# A nanobody against a helical face of a recombinase-type protein

A phenylalanine stands out on this target, its aromatic ring lying on a helical face otherwise rich in charged and polar side chains. The target is a resolvase/invertase-type recombinase catalytic domain-containing protein from Gammaproteobacteria, possibly just one domain of it, and the binder is a nanobody. Binding has not been measured: every structure and effect here is a computer prediction.

Target sequence: MKYKGYVSSREFGGMSIPVPAQNSCIREYVSQKNGTFILPNLESSFDNCFHQLFEALNVLHEGDMIVMYSLTMLPDGIKLETFIDKCKQKKIGLAFVLENISISKNFSKILDELESYKLSKLELNLDEWKLLVEQYY

Starting nanobody: DVQLQESGGGLVQAGGSLRLSCAASGSISDLSLVGWWRQAPGKEREFVARILNGTNIKLADSVKGRFTISIDSAENTLALQMNRLKPEDTAVYYCFAFKYDDYWGQGTQVTVSS

The two are predicted to dock like this:
Amino acid sequence: MKYKGYVSSREFGGMSIPVPAQNSCIREYVSQKNGTFILPNLESSFDNCFHQLFEALNVLHEGDMIVMYSLTMLPDGIKLETFIDKCKQKKIGLAFVLENISISKNFSKILDELESYKLSKLELNLDEWKLLVEQYY
Amino acid sequence: DVQLQESGGGLVQAGGSLRLSCAASGSISDLSLVGWWRQAPGKEREFVARILNGTNIKLADSVKGRFTISIDSAENTLALQMNRLKPEDTAVYYCFAFKYDDYWGQGTQVTVSS
Repeated sequence: MKYKGYVSSREFGGMSIPVPAQNSCIREYVSQKNGTFILPNLESSFDNCFHQLFEALNVLHEGDMIVMYSLTMLPDGIKLETFIDKCKQKKIGLAFVLENISISKNFSKILDELESYKLSKLELNLDEWKLLVEQYY
Repeated sequence: DVQLQESGGGLVQAGGSLRLSCAASGSISDLSLVGWWRQAPGKEREFVARILNGTNIKLADSVKGRFTISIDSAENTLALQMNRLKPEDTAVYYCFAFKYDDYWGQGTQVTVSS
């Protein structure tokens, strides 16, 4: 199973995590899963730019995964909907190291839950969020 | 860069129809998201209809059953067929596209008179 890394120099979820630390975390996650890690290209520093995230979808195939540090790195709104729709069409999964969450199916049921989580993330326990997502995947 | 050009706006009586078209400078079928937004005077820009990844269509509740969105690959255009128009549909209609970057058209005025 191939895991394409995604890293960004921008803040996400109120965090500023250095790119080398993101890369180390996602690489270790993939190693623990006995996966094949594909090096990320660095995302643009421009606000609301997701070039490398969407490019990862172009180079991956059914059964492959995109791995990133946190689900708070995902786009918002219509860009999130577009990204999730493409993941579903190509059957590409998502993994989030900080939250310890892996999403590989039933994306259409989870889209609203992901948006709800992002809106209320400061109040959610990560274990409870993981349980909720796994019920729908 | 993708350039977008709207056409087909105008004045129409309530209950009438209009067809908006949006021409793109690149292949419209290669865009991740295409759609229509509108802005009435004194209001925020609002969603009307969009197509995700060439196949996934959504329309706003206020236009469902009256409007249809489509891609004409031969003409390389995005279309919005607007039927049973109401005065509340009066707005500037903007074509929008996304692939890596956001692209907006200049807008076309639709005026529905009663």

Numbering runs sequentially along each chain and follows no antibody scheme. The phenylalanine is target Phe54, which shares a helical stretch with His51, Glu55 and Asn58 and faces the nanobody's CDR3. A second stretch, from target Ile78 to Gln89, meets all three CDRs. Each mutant is compared with the reference, the best design up to that point, and every change is in the nanobody.

## 1. p.Asn53Gln

The change p.Asn53Gln in CDR2 is predicted to impair binding. Asn53 hydrogen-bonds to the target's Asp85 and Thr82 backbone, and rests against its Lys86. Glutamine carries the same amide one carbon farther out, which may misalign those bonds, but the mutant cannot be placed reliably enough to tell. The starting design remains the reference.

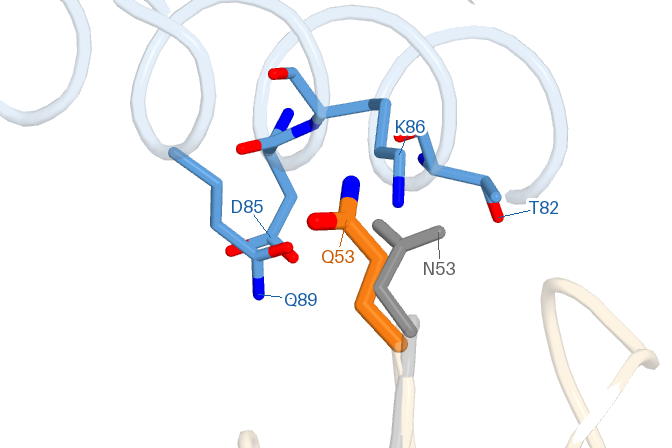
The change p.Asn53Gln, laid onto the reference pose, with the old side chain gray, the new one orange, and target Thr82, Asp85, Lys86 and Gln89 blue. The close-ups each come from a single predicted structure, whose polar contacts are dashed; a bond that most other predictions lack is treated as absent in the text.

## 2. p.Arg50Leu

With p.Arg50Leu, also in CDR2, predicted binding is weaker. Arginine does two jobs here, lying against target Ile78 and forming a salt bridge with target Glu81. Leucine could offer the hydrophobic surface but not the charge, a likely reason why no dependable pose emerges. Arg50 stays.

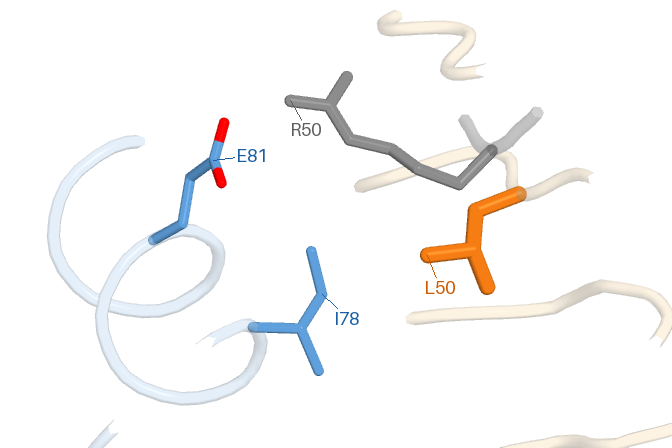
The change p.Arg50Leu beside target Ile78 and Glu81.

## 3. p.Leu52Ile

Predicted binding is stronger with p.Leu52Ile in CDR2. Both isomers pack against target Glu81, Thr82 and Asp85, while the neighbouring binder Asn53 loses its bond to the target Thr82 backbone and its packing on target Lys86. These contacts do not explain the gain, though branching nearer the backbone may seat the loop differently. This mutant becomes the reference.

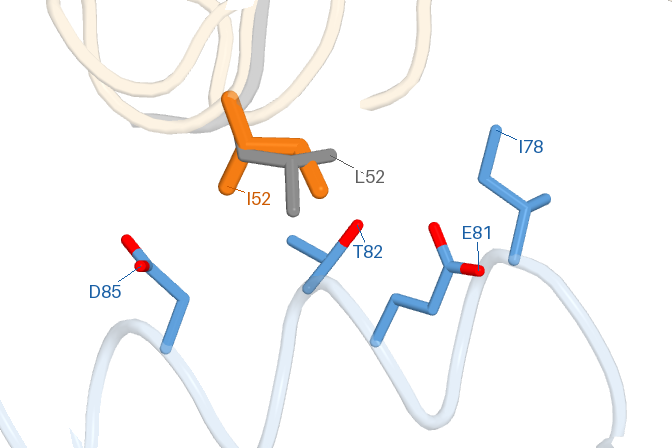
The change p.Leu52Ile with target Ile78, Glu81, Thr82 and Asp85.

## 4. p.Asn53Leu

The change p.Asn53Leu is predicted to improve binding. In the current reference, Asn53 hydrogen-bonds to target Asp85 and Lys86. Leucine gives up those bonds, packs against both residues and reaches target Gln89, while binder Ser32 in CDR1 picks up a hydrogen bond to that same lysine.

Polar side chains have hydrocarbon stems, and covering them may be worth more than hydrogen bonds that compete with water. Leu53 joins Ile52 in the reference.

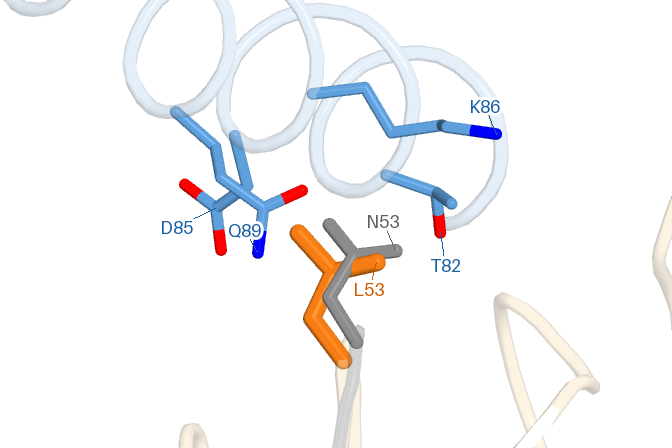
The change p.Asn53Leu with target Thr82, Asp85, Lys86 and Gln89.

## 5. p.Leu33Ile

In CDR1, p.Leu33Ile is predicted to diminish binding sharply. Leu33 packs against target Ile78, whereas the isoleucine mutant finds no convincing binding mode. Since the two are about equally hydrophobic, shape probably matters: the swap that helps at binder position 52 does not transfer here. Leu33 is retained.

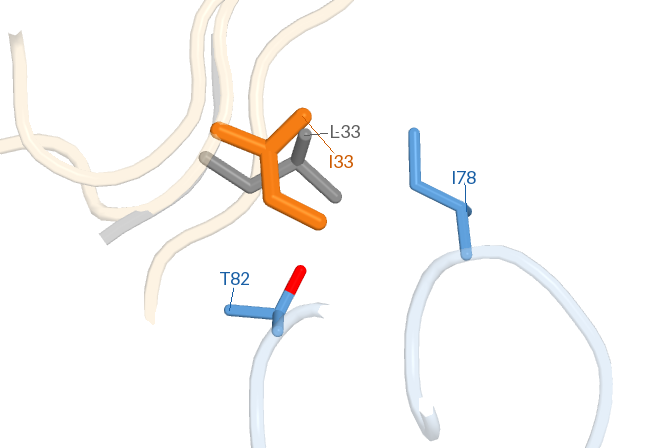
The change p.Leu33Ile near target Ile78 and Thr82.

## 6. p.Ser32Gly

Predicted binding is much weaker with p.Ser32Gly. Glycine lacks the hydroxyl that bonds to target Lys86, and it also allows the CDR1 backbone more freedom. Either could account for the uncertain placement of this mutant. The reference keeps Ser32.

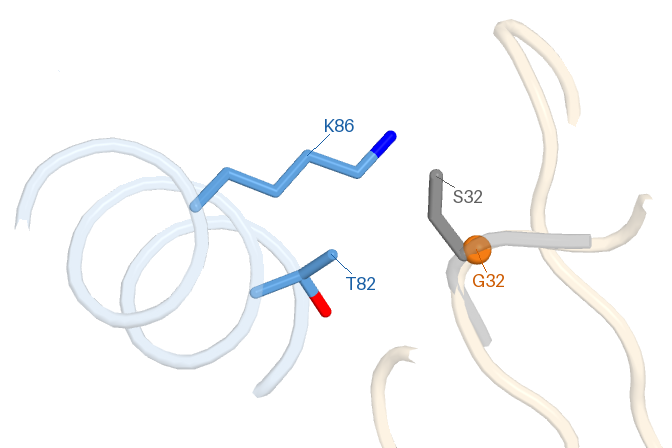
The change p.Ser32Gly near target Thr82 and Lys86.

## 7. p.Leu53Glu and p.Phe98Glu

Together, p.Leu53Glu and p.Phe98Glu are predicted to impair binding severely. Leu53 covers target Asp85, Lys86 and Gln89, and Phe98 in CDR3 lies against target Phe54 and Lys79. The mutant has no trustworthy pose. Burying carboxylates in place of hydrophobic groups is generally costly, even near lysines, but the two effects cannot be separated. Neither change is kept.

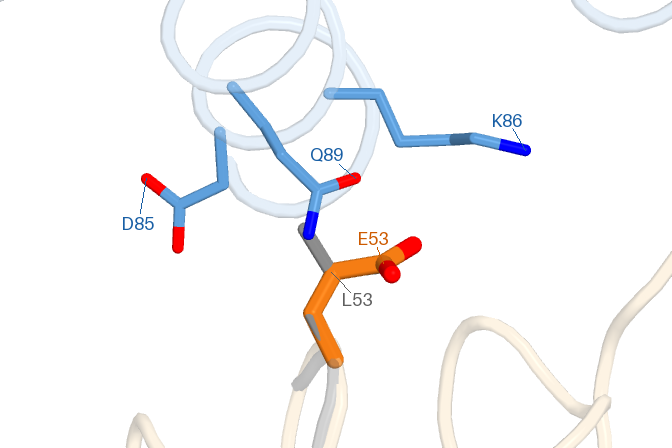
The change p.Leu53Glu, laid onto the reference pose, with target Asp85, Lys86 and Gln89.

## 8. p.Asp102Glu

The CDR3 change p.Asp102Glu is predicted to diminish binding greatly. Asp102 forms a salt bridge with target Lys79. Glutamate preserves the charge, yet the complex is no longer modelled with confidence, suggesting that the bridge or the loop needs the shorter side chain. Asp102 stays.

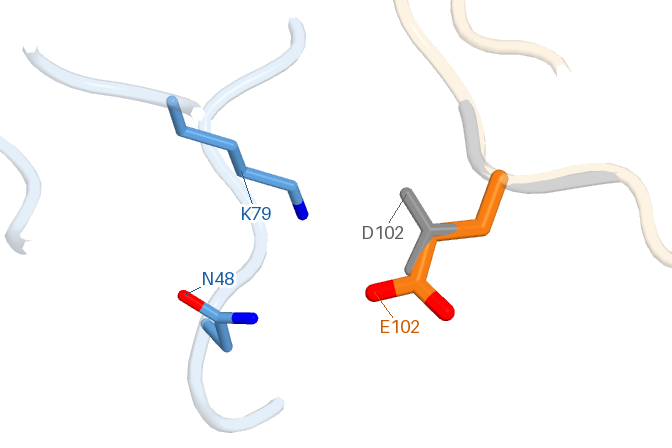
The change p.Asp102Glu, laid onto the reference pose, with target Asn48 and Lys79.

## 9. p.Leu53Gly and p.Asp102Tyr

Combining p.Leu53Gly with p.Asp102Tyr makes predicted binding far weaker. Glycine removes the side chain covering target Asp85, Lys86 and Gln89, and tyrosine puts a bulky neutral ring in place of the acid paired with target Lys79. Either or both could explain why the mutant does not settle on the target. The reference is unchanged.

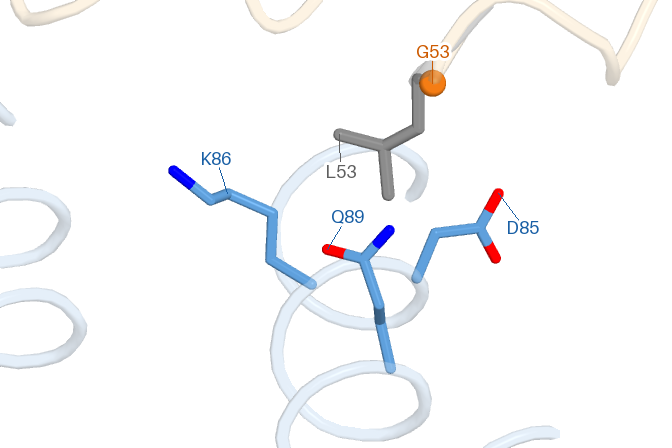
The change p.Leu53Gly, laid onto the reference pose, with target Asp85, Lys86 and Gln89.

## 10. p.Asp101Ser

On its own, p.Asp101Ser is predicted to impair binding markedly. In the reference, this CDR3 aspartate hydrogen-bonds to target His51. Serine is shorter and uncharged, so it may be unable to maintain that bond, although the mutant's pose is too doubtful to confirm this. Asp101 is retained.

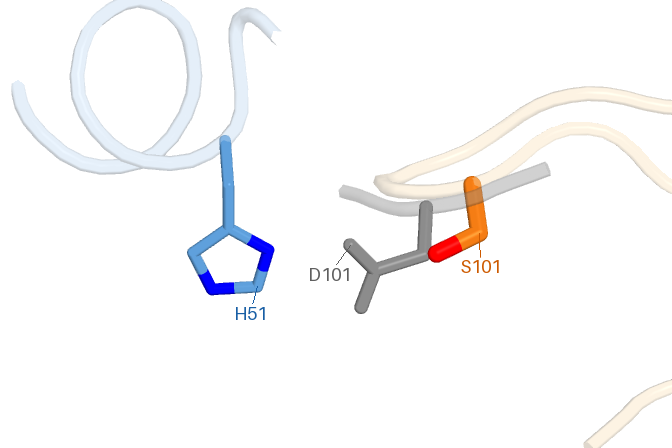
The change p.Asp101Ser beside target His51.

## 11. p.Ser32Leu and p.Arg50Gln

For p.Ser32Leu with p.Arg50Gln, predicted binding is much weaker. Leucine cannot replace the serine's hydrogen bond to target Lys86, nor glutamine the arginine's salt bridge to target Glu81, and no reliable complex results. This agrees with the earlier single changes at both positions without showing which matters more. Both are discarded.

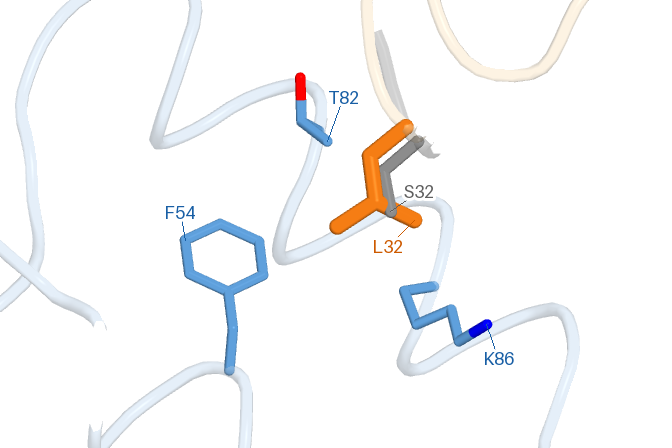
The change p.Ser32Leu with target Phe54, Thr82 and Lys86.

## 12. p.Leu33Ile and p.Arg50Ser

The pair p.Leu33Ile and p.Arg50Ser is predicted to diminish binding heavily. It alters the leucine against target Ile78 and removes the charge facing target Glu81, leaving the nanobody's position unresolved. Since p.Leu33Ile alone already carries a large penalty, this says little about serine itself. The reference stands.

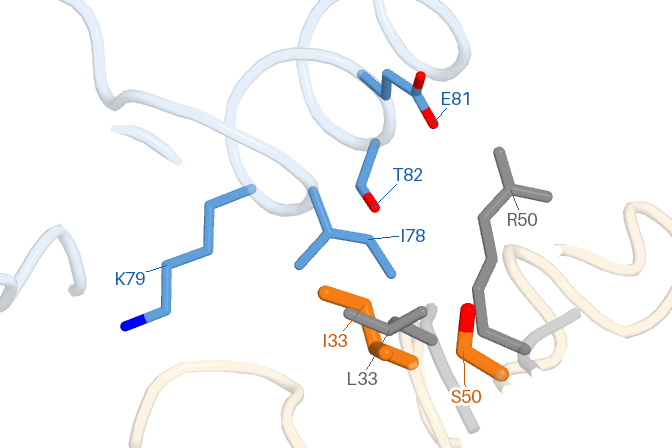
The changes p.Leu33Ile and p.Arg50Ser with target Ile78, Lys79, Glu81 and Thr82.

## 13. p.Ser32Asp and p.Tyr100Asn

Together, p.Ser32Asp and p.Tyr100Asn are predicted to boost binding substantially. Where Ser32 offers target Lys86 a hydrogen bond, Asp32 packs against it and forms a salt bridge. In CDR3, Tyr100 packs against target His51, Phe54 and Glu55 and hydrogen-bonds to target Asn58. The smaller Asn100 keeps the histidine and phenylalanine contacts and hydrogen-bonds to both the glutamate and the asparagine.

Binder Lys99 now lies near target Lys86, a potential repulsion that the new acid may soften. Better charge pairing and a compact amide are both plausible sources of the gain, but neither change is tested alone. Both enter the reference.

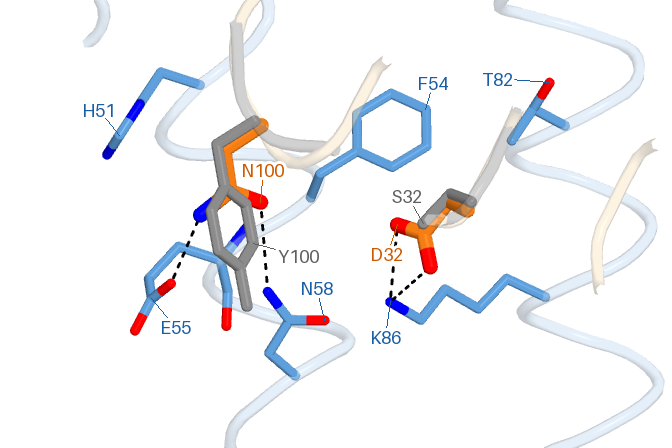
The changes p.Ser32Asp and p.Tyr100Asn with target His51, Phe54, Glu55, Asn58, Thr82 and Lys86.

## 14. p.Leu33Gln and p.Ile52Tyr

Predicted binding is far weaker with p.Leu33Gln and p.Ile52Tyr. Glutamine brings a polar group to the contact with target Ile78, and tyrosine may be too large for the space isoleucine occupies against target Glu81, Thr82 and Asp85. With both changed and no credible pose, the cause stays open. Neither is carried forward.

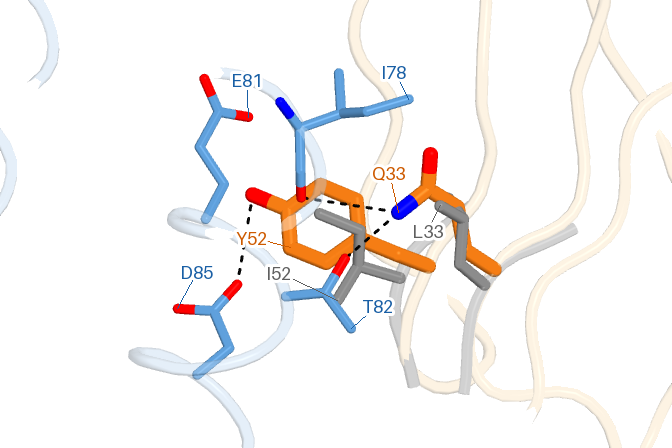
The changes p.Leu33Gln and p.Ile52Tyr with target Ile78, Glu81, Thr82 and Asp85.

## 15. p.Lys99Asn and p.Asn100Leu

With p.Lys99Asn and p.Asn100Leu, predicted binding is essentially unchanged. Asn99 removes the like charge near target Lys86 and makes no lasting target contact. Leu100 packs against target His51, Phe54 and Glu55 but lacks the hydrogen bonds to target Glu55 and Asn58, and binder Asp101 stops packing on the histidine. Relief of repulsion may offset the lost contacts, or neither may matter much. The reference is kept.

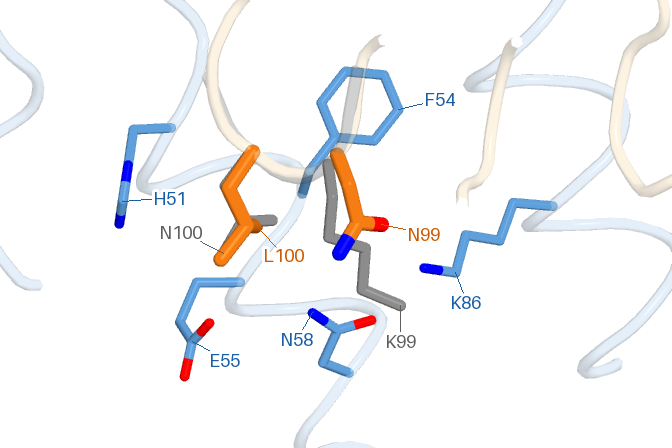
The changes p.Lys99Asn and p.Asn100Leu with target His51, Phe54, Glu55, Asn58 and Lys86.

## What this target wants from a binder

The best design is mutant 13, carrying p.Ser32Asp, p.Leu52Ile, p.Asn53Leu and p.Tyr100Asn. Its predicted binding is far stronger than that of the starting nanobody, and its interface is modelled with confidence.

Final nanobody: DVQLQESGGGLVQAGGSLRLSCAASGSISDLDLVGWWRQAPGKEREFVARIILGTNIKLADSVKGRFTISIDSAENTLALQMNRLKPEDTAVYYCFAFKNDDYWGQGTQVTVSS

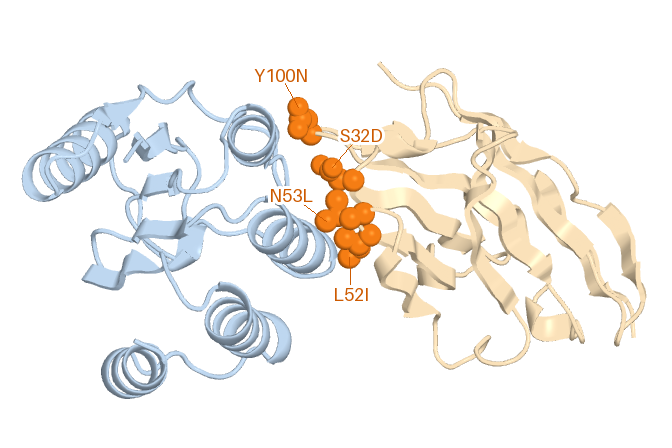
The whole final complex, with the target pale blue, the nanobody pale orange and side chains that differ from the start as orange spheres.

The predictions favor hydrophobic side chains of particular shapes. Binder Leu33 meets target Ile78, alongside the untested framework residue Trp37. Binder Ile52 and Leu53 cover the helix from target Glu81 to Gln89, and binder Phe98 lies against target Phe54 and Lys79.

Around these, they favor matched polar partners: binder Arg50 for target Glu81, Asp102 for target Lys79, Asp101 for target His51, and probably Asp32 for target Lys86. Binder Asn56, never changed, hydrogen-bonds to target Asp85. Binder position 100 seems more tolerant, with asparagine or leucine both able to pack against target His51 and Phe54, though each is tested only alongside another change.

The predictions argue against removing those charged partners, or putting glycine at binder position 32 or glutamine at 53. Acids, glycine or added bulk at the hydrophobic contacts also look unpromising, on evidence from paired changes only. Even conservative swaps need care, since isoleucine at binder position 33 and glutamate at 102 are each predicted to impair binding severely.